User: My target is a bacterial DUF3253 domain-containing protein, and my binder is a nanobody.

Target: MKPSRRQIERTLLALAAERGSDKTFCPSEAARRLAPHAWRECMPQIRGAAIRLVAAGKLRCAQRGREVDPTDARGPLRFSIPLP

Starting nanobody: QVQLQESGGGLVQAGGSLRLSCAASGSISDIFLDGWYRQAPGKQREFVAISLVGIINYAGSVKGRFTISRDNAKNTVYLQMNSLEPEDTAVYYCNVLAGLDMYWGQGTQVTVSA

This is the structural model for those sequences.
Amino acid sequence: MKPSRRQIERTLLALAAERGSDKTFCPSEAARRLAPHAWRECMPQIRGAAIRLVAAGKLRCAQRGREVDPTDARGPLRFSIPLP
Amino acid sequence: QVQLQESGGGLVQAGGSLRLSCAASGSISDIFLDGWYRQAPGKQREFVAISLVGIINYAGSVKGRFTISRDNAKNTVYLQMNSLEPEDTAVYYCNVLAGLDMYWGQGTQVTVSA
Repeated sequence: MKPSRRQIERTLLALAAERGSDKTFCPSEAARRLAPHAWRECMPQIRGAAIRLVAAGKLRCAQRGREVDPTDARGPLRFSIPLP
Repeated sequence: QVQLQESGGGLVQAGGSLRLSCAASGSISDIFLDGWYRQAPGKQREFVAISLVGIINYAGSVKGRFTISRDNAKNTVYLQMNSLEPEDTAVYYCNVLAGLDMYWGQGTQVTVSA
């Protein structure tokens, strides 16, 4: 069963909450939580939802400790709760 | 505007019990996650218990001893802590996710003496 957009958004926000402001998570962690046996197939939807949450100011995206625009970055991305 | 207020912390001897409460001031709707987290001195904040639309997970170190629950009529989240150990000493924070918004309390100190 494919996760809904709402389920994906809630999972991403739950991971952000679990990690707090000084830890990050990668999109595959959300995918594995939502679809442990098919997580690779969910990666495009998970990434898209994370990017939309960054644009809405609900997540922060970083690469190698630097904040990046996730639409322009190549390679592994990390997400976290935005700082106040 | 919503504010979360924890209560029920304090000093207790090892083996004892405490019940933490987290009351919301103001209106909150569309709640999908309740959480309890803790931060011991010199350590990072760690998750303790999470209820995601009724699916509950606990940190391994507290499983079987702690119970998260919610009273919707009182808009209050609880953490029942049994068989407390000195390693449970920390500031405990409640967390609520509603819609796309994340709310945190100010924290309540729990101290477990040997």

What is the site like?

Model: It is largely helical, with target residues L13, A14, A17, L53 and I81 offering nonpolar surface among the charged R10, E18 and K58. Numbering is sequential along each chain, with no antibody scheme. Every structure and binding effect here, however believable, is computed rather than measured.

User: What happens with the binder replacements F32W and N57K?

Model: F32 in CDR1 rests on target R10 and L13, while N57 in CDR2 has no steady partner. The pair is expected to help, and this mutant becomes the incumbent. W32 keeps both contacts, and K57 forms a salt bridge with target E18, despite lying near the positive target R33. The pose shifts, bringing binder R45 and W104 onto target L83 and breaking binder D30's salt bridges. Either replacement could explain the gain.

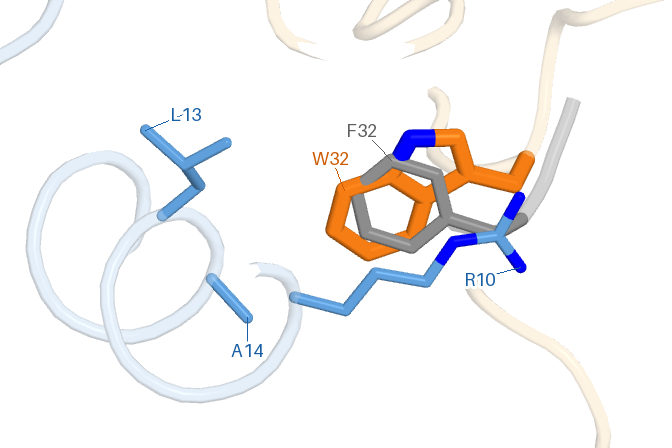
F32W is shown with target R10, L13 and A14, with the old side chain gray, the new one orange and target residues blue. Throughout, dashed lines are the polar contacts of just the one model drawn; some don't hold up in repeat predictions, and the text doesn't count them.

User: And L33T with D101E?

Model: L33 in CDR1 touches target A14, and D101 in CDR3 pairs with target K58. This mutant is far less likely to bind, by the model. No reliable pose emerges. Both charges are unchanged, so side-chain shape or polarity may matter.

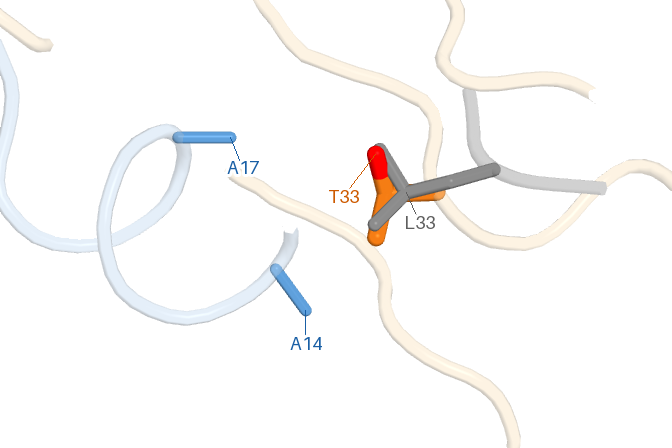
L33T is shown with target A14 and A17.

User: What about L33G with M102L?

Model: L33 meets target A14, and M102 in CDR3 meets target I81. The combination is predicted to be harmful. L102 still reaches I81, but G33 loses its contact, suggesting that the missing leucine side chain is the cost.

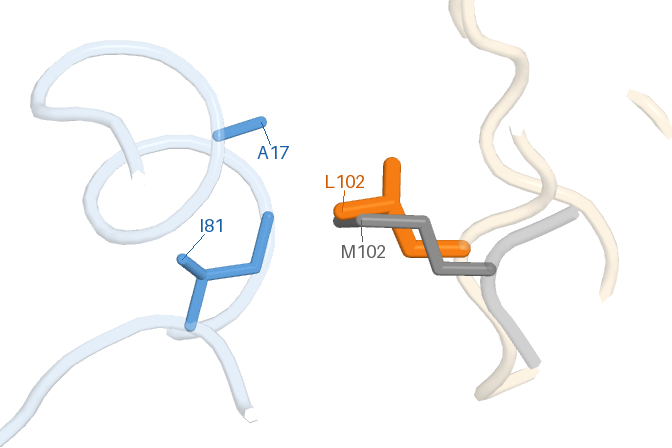
M102L appears beside target A17 and I81.

User: How do W32E and D101Y fare?

Model: W32 lies against target R10 and L13, and D101 bridges to target K58. The mutant is a much poorer predicted binder, with no dependable placement. Losing the aromatic surface, the salt bridge or both could be responsible.

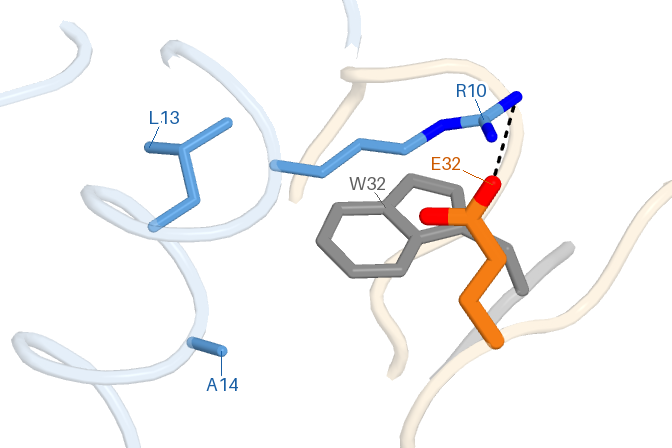
W32E appears with target R10, L13 and A14.

User: What of K57R with L100N?

Model: K57 pairs with target E18, while L100 in CDR3 sits among target E9, L13, L53 and K58. This mutant is inferior by the score. R57 preserves the salt bridge. N100 hydrogen-bonds to E9 and touches L13 but leaves L53 and K58, so reduced packing is a plausible cause.

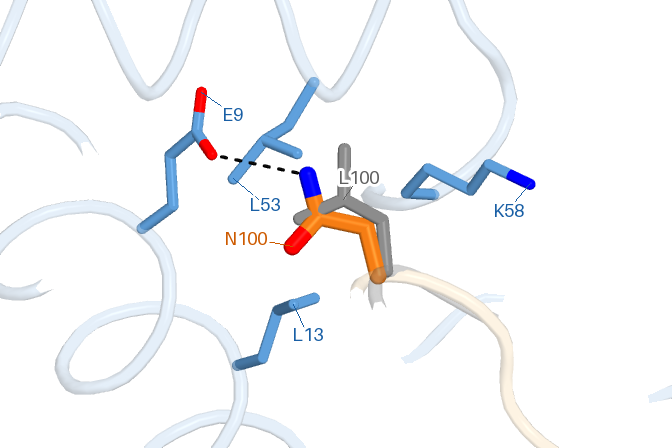
L100N is drawn among target E9, L13, L53 and K58.

User: And L33F with L97Q?

Model: L33 contacts target A14, and L97 in CDR3 contacts target L13. These replacements are expected to hurt badly. The model finds no convincing pose. Phenylalanine may crowd the helix, or polar glutamine may suit the target leucine poorly.

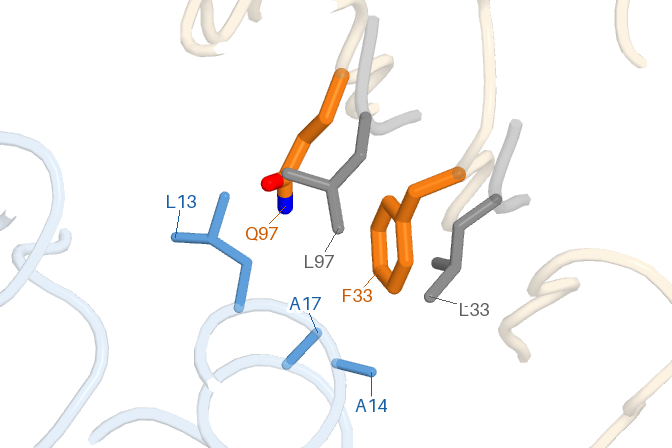
L33F and L97Q are shown with target L13, A14 and A17.

User: What do L33I and L100R do?

Model: L33 rests on target A14, and L100 on target E9, L13, L53 and K58. By the model, binding becomes much less likely, and the pose is unresolved. Arginine might be repelled by K58, though isoleucine's different branching could also contribute.

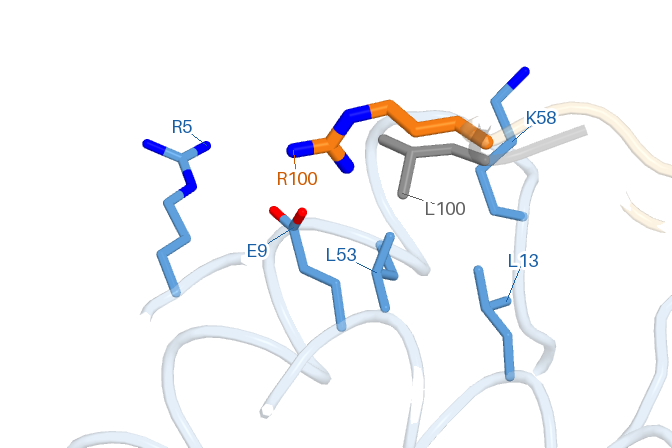
L100R, with the mutant laid onto the earlier design's pose, is shown with target R5, E9, L13, L53 and K58.

User: How about L52Y with L100T?

Model: L52 in CDR2 has no lasting contact, while L100 touches target E9, L13, L53 and K58. The mutant is a better predicted binder and becomes the incumbent. Y52 reaches target A14 and hydrogen-bonds to target R33. T100 retains the leucine's neighbors and adds a hydrogen bond to K58. Both may contribute by combining packing with a polar bond.

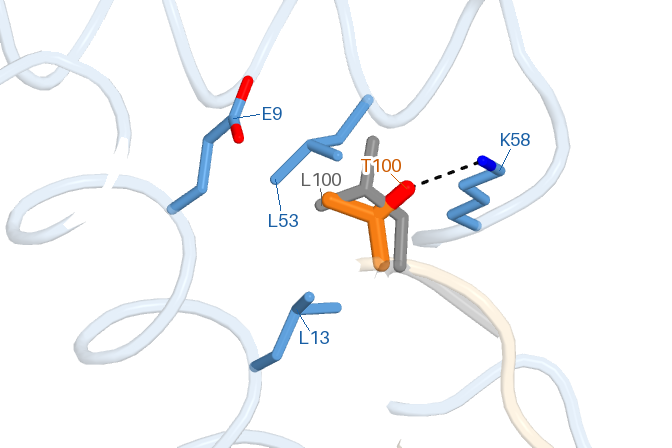
L100T appears among target E9, L13, L53 and K58.

User: And D34T with V53E?

Model: Neither D34 in CDR1 nor V53 in CDR2 consistently touches the target. The pair is predicted to be helpful, and both pass into the incumbent. E53 forms a salt bridge with target R10, a likely benefit. T34 makes no steady contact, although an indirect effect remains possible.

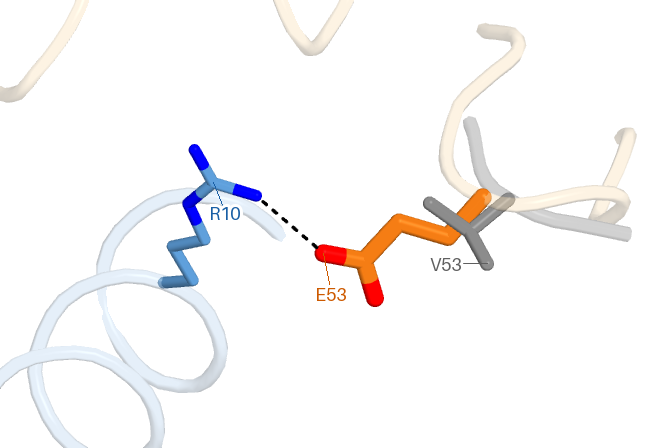
V53E is drawn beside target R10.

User: What happens with L33R and L97A?

Model: L33 now covers target A14 and A17, and L97 meets target L13. This mutant is far inferior by the score and has no trustworthy pose. Putting a charge against the alanines while trimming the other leucine probably undermines the nonpolar packing.

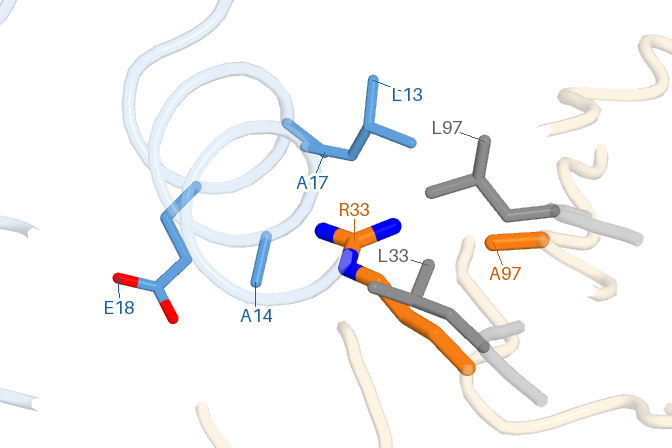
L33R and L97A appear with target L13, A14, A17 and E18.

User: What about K57Y with T100Y?

Model: K57 bridges to target E18, and T100 hydrogen-bonds to target K58 amid its packing contacts. The tyrosines are expected to hurt greatly. Y57 leans on target R33 with no salt bridge, while Y100 keeps the packing but bonds to target E9 instead. The lost bonds to E18 and K58 may explain the drop.

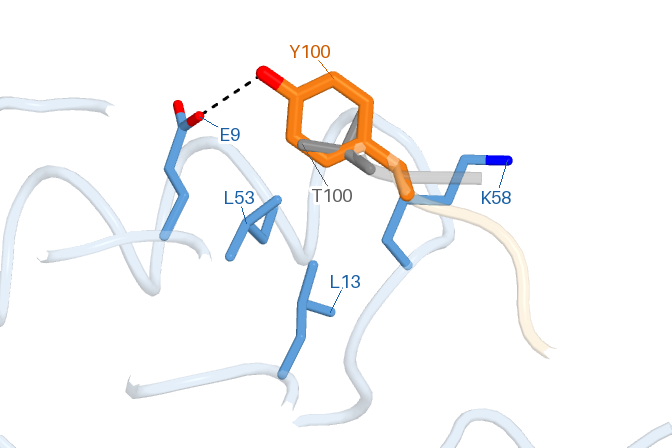
T100Y is shown with target E9, L13, L53 and K58.

User: And L33R with E53D?

Model: L33 lies on target A14 and A17, and E53 pairs with target R10. The result is a poorer predicted binder. In a shifted pose, binder R33 bridges to target E18 but leaves A17. The shorter D53 loses R10, which binder D30 picks up. The new salt bridges apparently fail to repay the rearrangement.

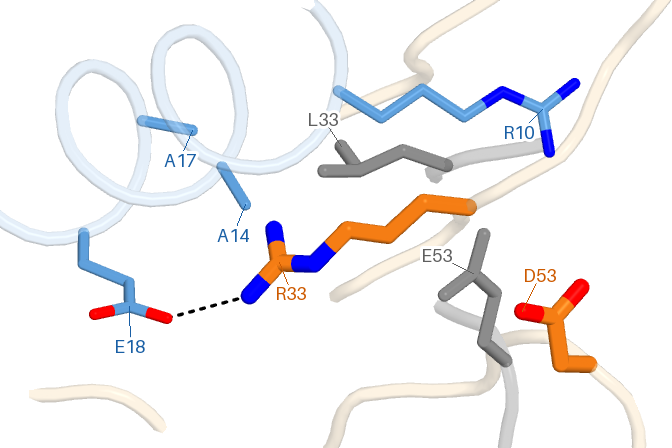
L33R and E53D are drawn with target R10, A14, A17 and E18.

User: How do L33E and L97M fare?

Model: L33 touches target A14 and A17, and L97 touches target L13. Together the replacements are predicted to be harmful. M97 holds on to L13, but E33 only grazes A17, suggesting that a carboxylate is a poor match for the alanines.

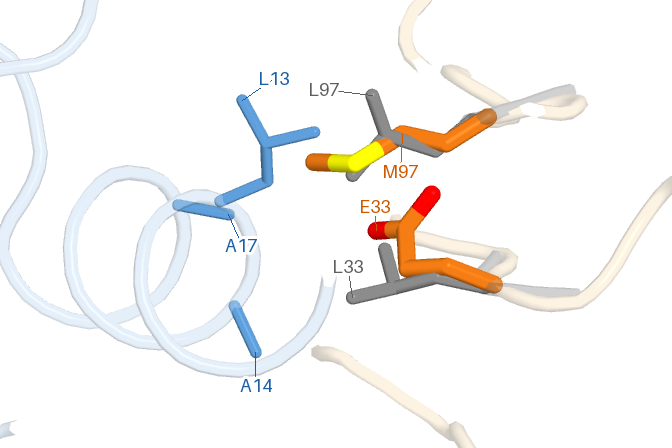
L97M and L33E appear beside target L13, A14 and A17.

User: What of K57E with G99V?

Model: K57 pairs with target E18, while G99 in CDR3 just brushes target L13. The mutant is less likely to bind, by the model. V99 adds no appreciable contact, and E57 disengages, probably because its reversed charge no longer complements E18.

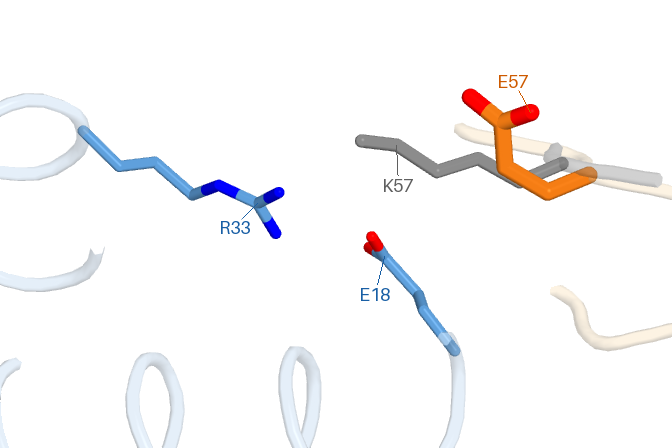
K57E is shown with target E18 and R33.

User: And L33G with K57R?

Model: L33 covers target A14 and A17, and K57 bridges to target E18. By the score, this mutant is inferior. Arginine keeps the bridge, while glycine gives up both alanines, again pointing to lost packing at binder position 33.

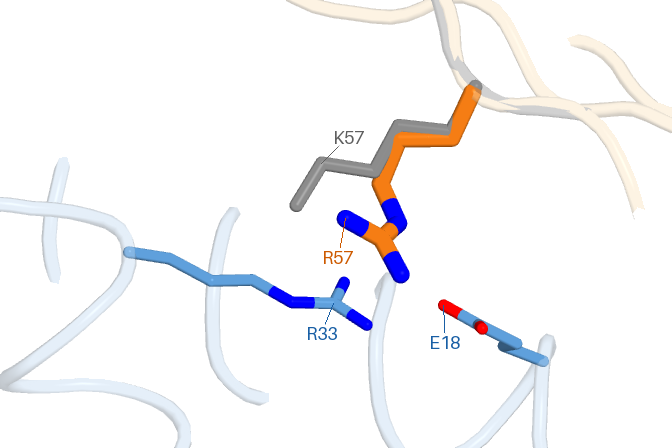
K57R, with the old binder laid onto the new pose, appears with target E18 and R33.

User: What do W32Q and D101W do?

Model: W32 spans target R10, L13 and A14, and D101 pairs with target K58. The change is predicted to be very harmful, and no clear pose results. As with W32E and D101Y, a ring and a salt bridge disappear together, so their effects cannot be separated.

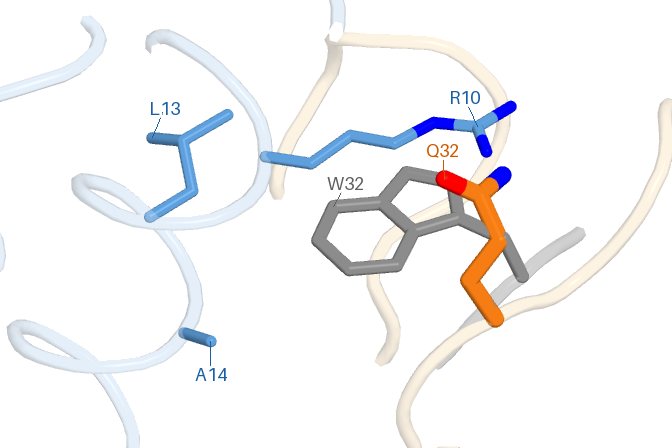
W32Q is drawn with target R10, L13 and A14.

User: How about W32R with L97V?

Model: W32 rests on target R10, L13 and A14, and L97 shares L13. This is a far poorer predicted binder, whose placement is uncertain. Arginine may be repelled by R10, and valine may fall short of L13.

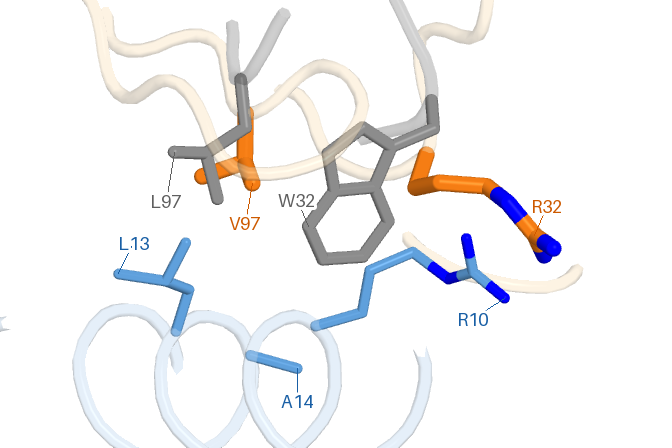
W32R and L97V appear with target R10, L13 and A14.

User: And W32Y with L97F?

Model: Both old residues touch target L13, and W32 also meets target R10 and A14. The pair is expected to hurt severely. F97 reaches target L13, A17 and I81, but Y32 retains only R10. Binder Y52 and E53 also lose their bonds to target R33 and R10, so the altered packing may displace CDR2.

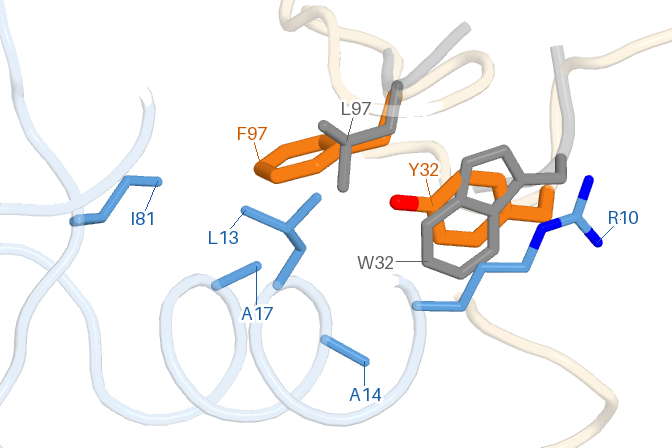
W32Y and L97F are shown with target R10, L13, A14, A17 and I81.

User: Which design is best overall?

Model: The incumbent carrying F32W, D34T, L52Y, V53E, N57K and L100T. It is a far better predicted binder than the starting nanobody, with moderate confidence in its modelled interface.

Final nanobody: QVQLQESGGGLVQAGGSLRLSCAASGSISDIWLTGWYRQAPGKQREFVAISYEGIIKYAGSVKGRFTISRDNAKNTVYLQMNSLEPEDTAVYYCNVLAGTDMYWGQGTQVTVSA

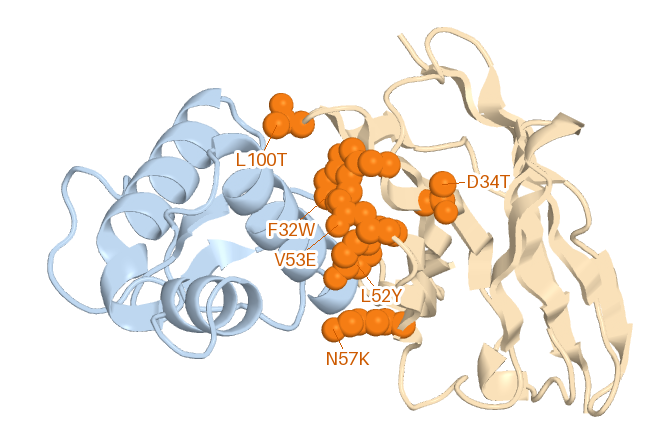
The whole final complex is shown with the target pale blue, the binder pale orange and side chains that differ from the start as orange spheres.

User: What does this target want from a binder?

Model: The predictions favor nonpolar cover for target L13, A14 and A17, supplied by binder W32, L33 and L97. Around it they favor complementary charges, with binder E53 facing target R10, binder K57 facing target E18, and binder D101 facing target K58. Binder Y52 and T100 offer side chains that both pack and hydrogen-bond. Binder Y37, R45, M102 and W104 cover the target loop at I81, L83 and P84, though the framework positions are untested.

The predictions disfavor glycine or charge at binder position 33, giving up the tryptophan at 32, removing the positive charge at 57, and trading away packing at 100. Even conservative changes at 33, 97 and 101 appear in poorer mutants. Because every mutant carries two replacements, each single-position preference remains an inference.